# Side-chain replacements in a minibinder for a DUF4952 protein

The target is a DUF4952 domain-containing protein from Acaryochloris.

Target sequence: MLGLQPQRLSKQYWQSSFLILSMLLGLVSDQVQAQQPTRVRYSTQGCGDFLARWDKKPAALKFAGCETGEMQQVVVLTSPYTVQGTDAIEIEKFLQREFGMAPLRFLCCGWEVSPAKGTVAPQYGQYIDSEGAKFEVSMFSGETLSNGREAWHQIPEFRIKVETYLGEF

Starting binder sequence: GLTDEEYREELLRRVIEAYRAGDIEELERLVRELKAFKQRLAEESGGVSAEEREEAAAAYRPAVFLLNALQ

Predicted complex (target, then binder):
């Protein structure tokens, strides 16, 4: 039983869903959803190197490809990046400055984005592109027992993910 | 009871329902529940990497995204 992310390719499938297609197509998708109090703005630009598109990609980040996935009819676009531990402090500072990401904290056995004071969720970085689509930016380390930032240079790799979710909820 | 995958899928279903209803309090409860689930899976896997912990809690990231979208 795989459950992490149902892997249905779904480009654009969502935007025309309802069969009726759509009749199409287009026609239909915006009319009828029952009253939704808030909807996420969707990007039309597709999967790719989002940081480079925004001119916000430090040279130390290595783009690792953009993946399309699906979870319960929600399409997600994910662009992972990697950085060596020797540059990770600089990248953490950049993501805090540019996207408002909270500093990382150690939870054995790795580093992850901390929550804002008084909240339950990690304070990921946020970005709203020129079309109004919302993205989240996160950073985490590879496995380590090193619980201080002074030892980050010994951690071979940190990962950054830039993600957005597509579809009507 | 439910397997871990079935539990994860049920929590994600409830996340989507709470988001559609605009129910911020329920979404916050679900984020807490998913965080605890992620931590349990990591502990049962023998102290795995941060990457493995994230994979074990695949419903957690979208729950955080949707909660943030309501705020």
């Amino acid at each position: 039983m795989l459950g992490l992310q149902p892997q249905r390719l779904s480009k654009q499938y969502w935007q025309s869903s309802f069969l009726i297609l759509s009749m199409l197509l287009g026609l239909v998708s915006d009319q009828v959803q029952a009253q939704q109090p808030t909807r996420v703005r969707y990007s039309t630009q597709g999967c790719g190197d989002f940081l480079a598109r925004w001119d916000k990609k430090p040279a130390a980040l290595k783009f690792a490809g953009c993946e399309t996935g699906e979870m319960q009819q929600v399409v997600v676009l994910t662009s992972p990046y990697t950085v060596q531990g020797t540059d990770a402090i600089e990248i953490e500072k950049f993501l805090q400055r540019e996207f408002g990401m909270a500093p990382l904290r150690f939870l054995c056995c790795g580093w992850e984005v901390s929550p804002a004071k008084g909240t339950v969720a990690p304070q990921y970085g946020q970005y709203i592109d020129s079309e109004g689509a919302k993205f989240e930016v996160s950073m985490f380390s590879g496995e380590t027992l090193s619980n201080g930032r002074e030892a980050w240079h010994q951690i071979p790799e940190f990962r950054i993910k830039v993600e957005t979710y597509l579809g009507e909820f | 009871g439910l397997t871990d995958e079935e539990y994860r899928e049920e929590l994600l279903r409830r996340v989507i329902e709470a988001y559609r209803a605009g129910d911020i309090e329920e979404l916050e409860r679900l984020v807490r529940e998913l965080k605890a689930f992620k931590q349990r899976l990591a502990e049962e896997s023998g102290g795995v990497s941060a990457e493995e912990r994230e994979e074990a809690a695949a419903a957690y990231r979208p729950a955080v995204f949707l909660l943030n979208a309501l705020q």

All structures and binding effects described here are computational predictions, with no experimental measurements behind them.

## E5K + V64P

Is the binder predicted to bind the target better with E5K + V64P than its parent, the best design so far?

Result: No, far worse. The variant has no reliable modelled position on the target. Binder E5, in helix 1, makes no steady contact in the parent, but V64, in helix 3, rests against target P122 and Y124. Proline lacks the backbone NH that sustains a helix, so V64P is the likelier cause, although the two replacements are not separated.

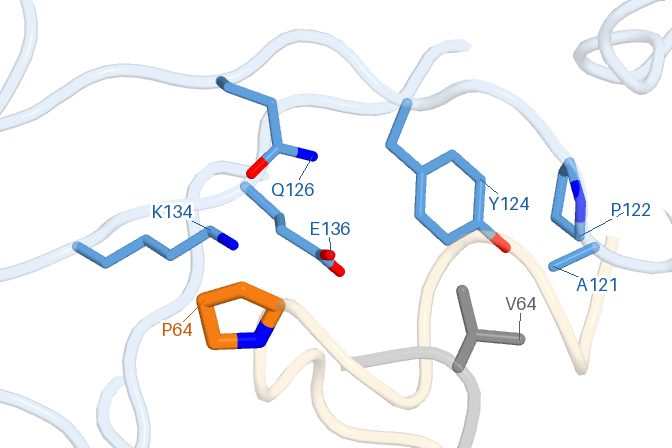
V64P near target P122 and Y124, with the variant laid onto the parent's pose; the old side chain is gray, the new one orange and target residues blue. Dashes in these pictures mark polar contacts in a single prediction; the text counts only contacts that most of the models share.

## E51D

Is predicted binding to the target diminished in the E51D variant?

Result: No, it is essentially undiminished. Binder E51, in helix 3, has no lasting contact, and the shorter aspartate only grazes target R159. Binder R61 also settles against target Y124. Keeping the same charge at a peripheral position seems to matter little, and the parent stays.

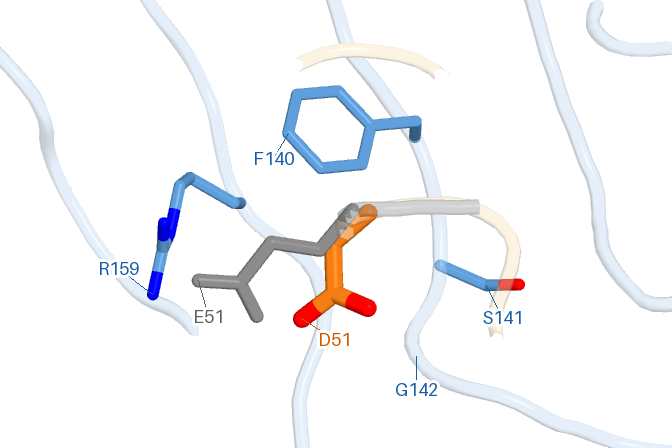
E51D with target F140, S141, G142 and R159.

## R20G + Y60R

What is expected to happen to binding when the binder carries R20G + Y60R?

Result: Binding probably deteriorates sharply, and no dependable pose emerges. In the parent, R20 in helix 1 lies against target F169, and Y60 in helix 3 against target P122. Glycine removes the first side chain and tends to loosen a helix, while arginine replaces an aromatic ring suited to a proline neighbour. Either could explain the loss.

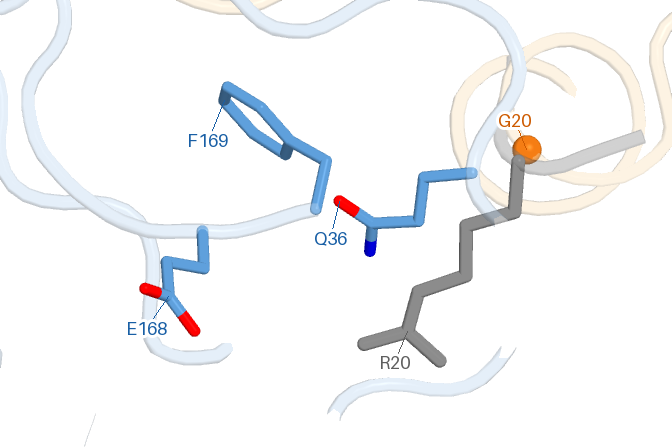
R20G near target Q36, E168 and F169, with the variant laid onto the parent's pose.

## A42L + A69D

Would the A42L + A69D variant be predicted to bind better or worse than the parent?

Result: Far better, and it becomes the new parent. In helix 2, L42 brushes target C108, where alanine had no steady contact. In helix 3, A69 only skims target T38, V40 and K134, whereas D69 forms a salt bridge with K134.

The pose shifts too. Binder I16 and R61 gain packing on target F169 and Y124, respectively, and the backbone of binder V48 hydrogen-bonds to target E143. Binder E28 loses its packing on target V120, and binder N68 its hydrogen bond to target E136. The new charge pair is a plausible source of the gain, but neither replacement is tested alone.

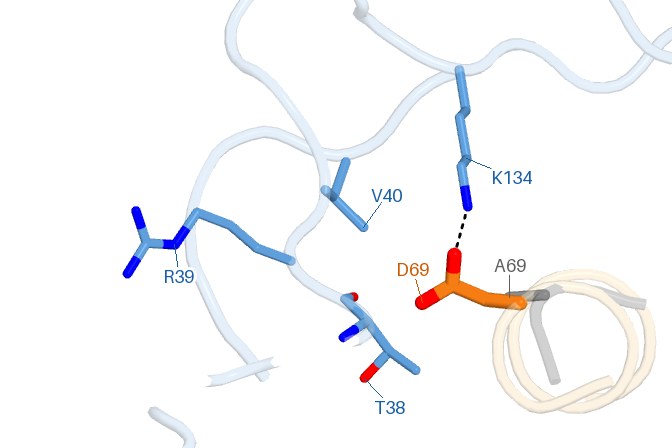
A69D with target T38, R39, V40 and K134.

## E9M + F65K

Would the modelled binder bind better or worse after E9M + F65K?

Result: Much worse, apparently. Position 9, in helix 1, makes only slight contact with target Q72 as either residue. Binder F65, in helix 3, spreads across target V40, K134, F135, E136 and Y165, and its backbone hydrogen-bonds to E136. K65 retains only the packing on E136 and Y165, the pose moves, and binder P62 loses target Y165. A narrow, charged lysine probably cannot cover this strand surface as a ring does, though E9M may contribute.

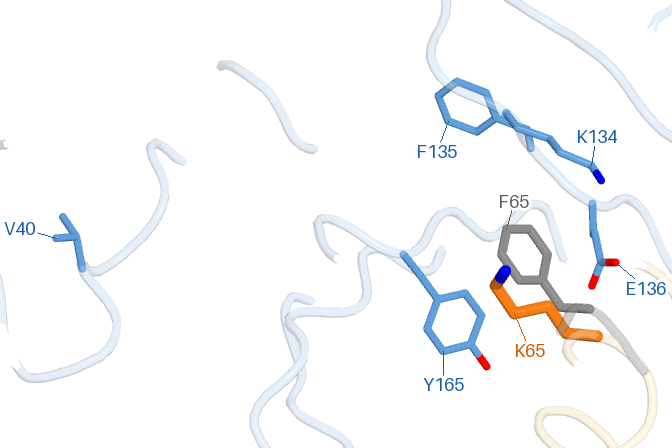
F65K with target V40, K134, F135, E136 and Y165.

## E5K + D69G

True or false: relative to the parent, E5K + D69G is predicted to favor binding.

Result: False; it is expected to disfavor binding strongly. Binder position 5 stays clear of the target as either residue. Glycine at 69 gives up the salt bridge to target K134, and the backbone hydrogen bond from binder F65 to target E136 also disappears. This suggests that D69 helps hold the end of helix 3 in place, although an indirect effect of the charge reversal at 5 cannot be excluded.

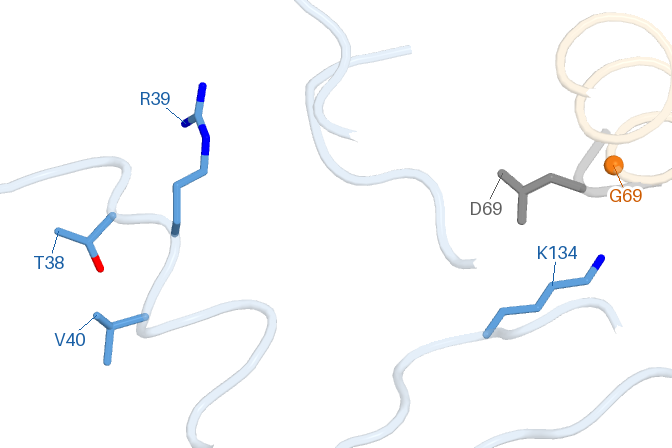
D69G with target T38, R39, V40 and K134.

## I16M + D69K

Does the binder bind the target better in the model with I16M + D69K?

Result: No, far worse. In helix 1, M16 packs against target Q72 and F169 just as I16 does. Binder K69, however, loses the salt bridge and merely grazes target K134 and F169. The pose shifts, and binder F65 loses its hydrogen bond to target E136 while binder N68 gains one. Together with the glycine variant, this suggests that the positive surface around target K134 favors an acidic partner.

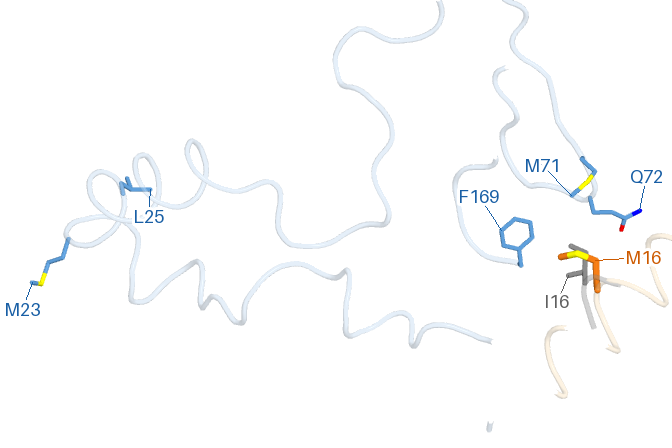
I16M with target M23, L25, M71, Q72 and F169.

## Q39N + A50F

Is computed binding diminished in the Q39N + A50F variant?

Result: No, it is about the same, and the parent is kept. Binder position 39, in helix 2, lightly touches target L107 either way. In helix 3, A50 scarcely reaches target G142 and R159, while F50 lies against both, as well as S141 and E157. The extra contact brings no net gain, perhaps because this largely polar patch offers a nonpolar ring little reward.

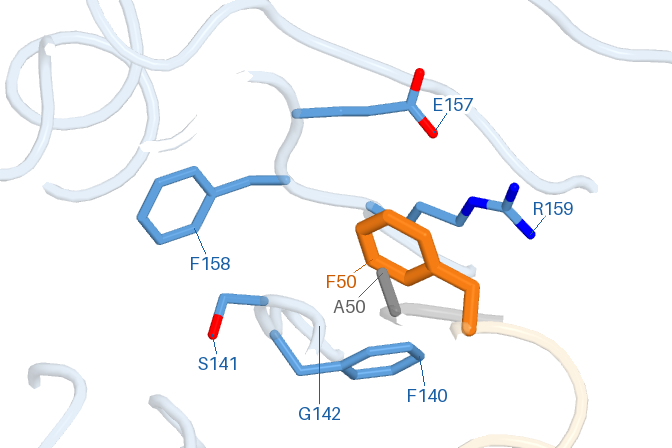
A50F with target S141, G142, E157 and R159 among the surrounding residues.

## L12I + N68D

What happens to predicted binding when the binder carries L12I + N68D?

Result: It improves greatly, and this variant becomes the parent. In helix 1, I12 keeps leucine's contact with target M71 and adds Q72. In helix 3, N68 hardly reaches target Q126, but D68 hydrogen-bonds to it and forms a salt bridge with K134. Binder E51 and A57 gain packing on target R159 and F140, respectively, while binder I16 leaves target F169. More negative charge beside target K134 is a reasonable explanation, but the closer fit at 12 may share the credit.

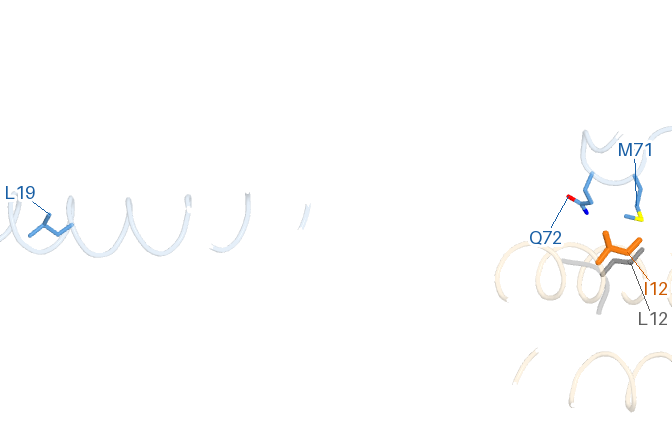
L12I with target L19, M71 and Q72.

## E28Q

Would the E28Q variant be expected to bind better or worse than the parent?

Result: Worse. Binder E28, in helix 2, only brushes target V120, and Q28 has no steady contact. Other interactions lapse: binder V31 with target A121, the binder G47 backbone with target E143, and the salt bridge from binder E54 to target R159. The local contact does not explain the decline; removing the charge may subtly change how the helices sit.

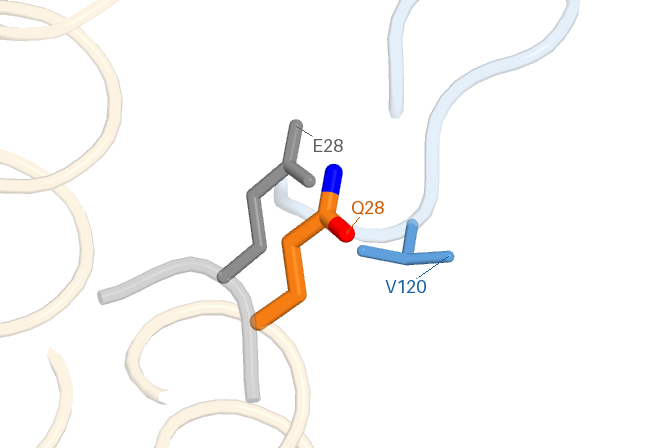
E28Q with target V120.

## R20D + Y60F

Would predicted binding be better or worse after R20D + Y60F?

Result: Far worse. Binder R20 packs against target F169 and hydrogen-bonds to its backbone, whereas the short D20 hardly reaches it. Binder F60 preserves the packing on target P122, though binder E51, A57 and F65 lose contacts elsewhere. Aspartate probably suits position 20 poorly, since it brings negative charge toward target E168 and the end of the target chain. Losing the Y60 hydroxyl may also matter.

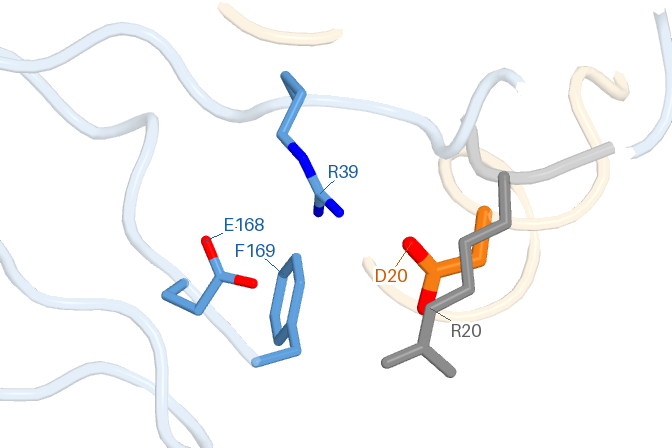
R20D with target R39, E168 and F169.

## P62M

True or false: relative to the parent, P62M would favor binding in the model.

Result: True, and the variant becomes the parent. Binder P62, in helix 3, sits against target M71 and Y165. M62 keeps both, reaches V74, and hydrogen-bonds to Y165 through its backbone. Binder I16 moves from target Q72 to V74 and binder R61 gains packing on target E163, while the backbone bonds from binder G47 and V48 to target E143 are lost. Methionine probably fills this hydrophobic patch more fully, and removing proline may also regularize the helix.

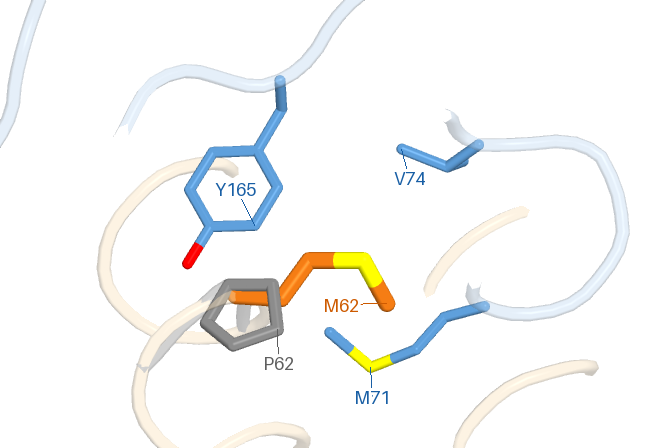
P62M with target M71, V74 and Y165.

## A59L

Is the binder expected to bind the target better with A59L?

Result: No, about the same. In helix 3, leucine turns alanine's glancing contact with target M71 into real packing, and binder I16 gains contact with target Q73. Binder I12 and M62 already pack against target M71, so further coverage may add little. The parent is retained.

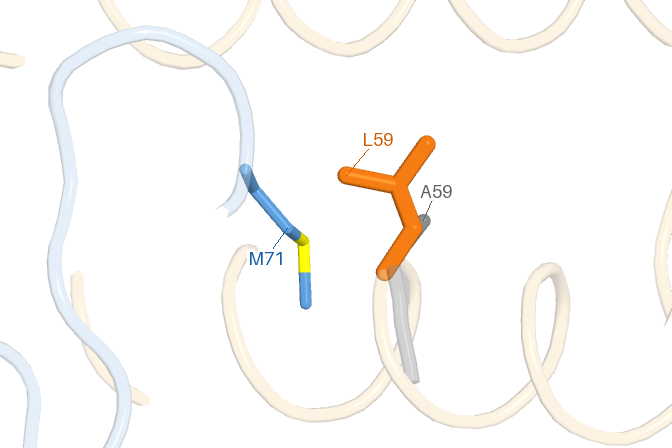
A59L with target M71.

## R20K + L42F

Is predicted binding diminished in the R20K + L42F variant?

Result: No, it is roughly unchanged, and the parent stays. Binder K20 packs against target F169 as arginine does. Binder F42 loses leucine's faint contacts with target C108 and C109, and binder V64 slips off target A121. Beside the glycine and aspartate variants, this suggests that a long, positive side chain suffices at 20, and that direct contact from 42 is dispensable.

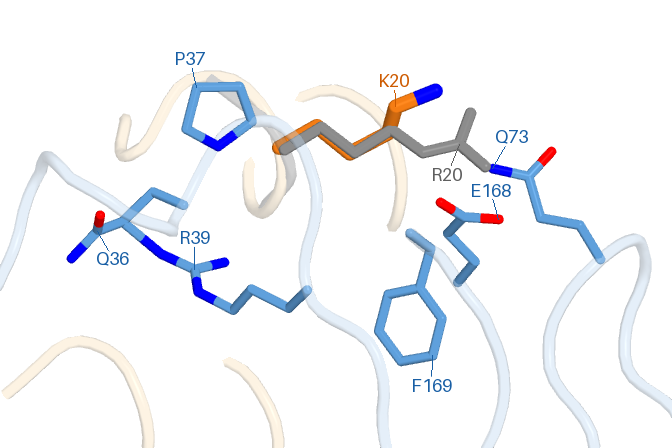
R20K with target R39, E168 and F169 among the surrounding residues.

## E54D + L67H

What happens to modelled binding when the binder carries E54D + L67H?

Result: It probably stays level, so neither helix 3 replacement is carried forward. The shorter D54 loses the salt bridge to target K161 and only grazes R159. Binder position 67 skims target A121 as either residue, while binder V64 loses its packing there. The bridge seems expendable, perhaps because water competes well for exposed charges.

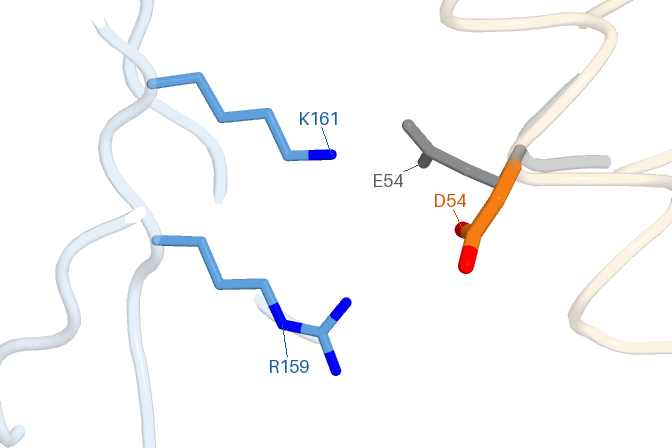
E54D with target R159 and K161.

## K38R

Would the K38R variant be predicted to bind better or worse than the parent?

Result: Neither; about the same, and the parent is kept. Both side chains reach from helix 2 to form a salt bridge with target E112, and binder E43 gains contact with target C108. Either positive group appears to serve here.

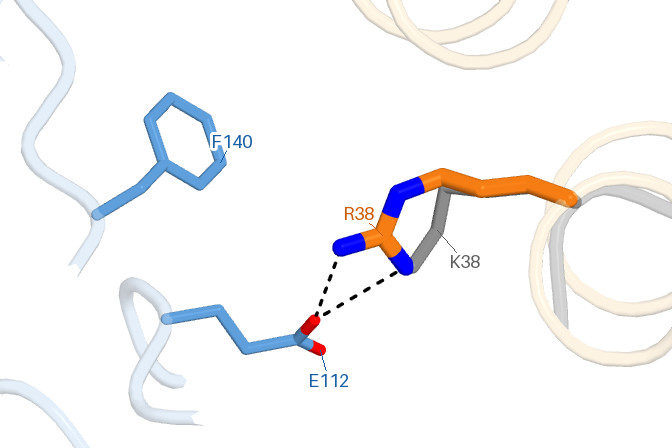
K38R with target E112 and F140.

## L42M + R61F

Would the binder be expected to bind better or worse after L42M + R61F?

Result: Much worse, apparently. Binder position 42 trades faint contact with target C108 and C109 for faint contact with E143. In helix 3, R61 packs against target Y124, K161 and E163, forming a salt bridge with E163 despite the like charge of K161. F61 keeps the packing on Y124 and E163 but cannot pair with the acid.

Binder E54 also loses its bridge to target K161, and binder F65 its hydrogen bond to target E136. Since position 42 tolerates phenylalanine in another variant, the lost arginine is the likelier cause.

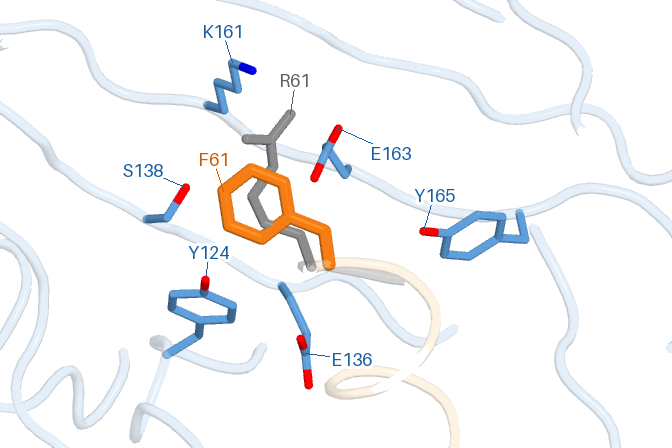
R61F with target Y124, E136, S138, K161, E163 and Y165.

## The final design

The best design carries L12I + A42L + P62M + N68D + A69D. It has a confidently modelled interface and is predicted to bind far better than the starting binder.

Final binder sequence: GLTDEEYREELIRRVIEAYRAGDIEELERLVRELKAFKQRLLEESGGVSAEEREEAAAAYRMAVFLLDDLQ

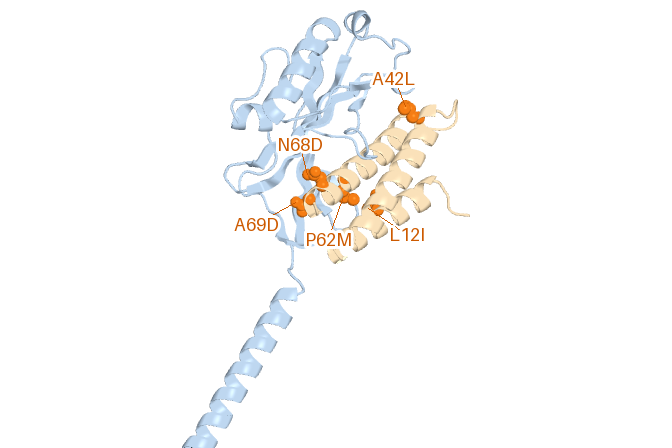
The final complex, with the target pale blue, the binder pale orange and side chains that differ from the start as orange spheres.

## What the predictions favor

Helix 3 carries most of the modelled interface. The predictions favor methionine at binder position 62 against target M71, V74 and Y165, an aromatic ring at 65 over target K134, E136 and Y165, and arginine at 61 beside target E163. They also favor acids at 68 and 69: in the final model, D68 engages target Q126 and K134, while D69 now pairs with target R41. Binder Y60 and V64 supply ring and aliphatic packing around target P122.

Outside helix 3, the favored binder has nonpolar residues at 12 and 16 near target M71 and V74, a long positive side chain at 20 against target F169, and lysine or arginine at 38 opposite target E112. Of the retained replacements, only P62M is tested alone, so the other gains belong to pairs.

The predictions argue against neutralizing binder E28 and, on evidence from paired replacements, against proline at 64, lysine at 65, phenylalanine at 61, glycine or aspartate at 20, and glycine or lysine at 69. Added bulk at 50 or 59 makes more contact with no evident gain in predicted binding.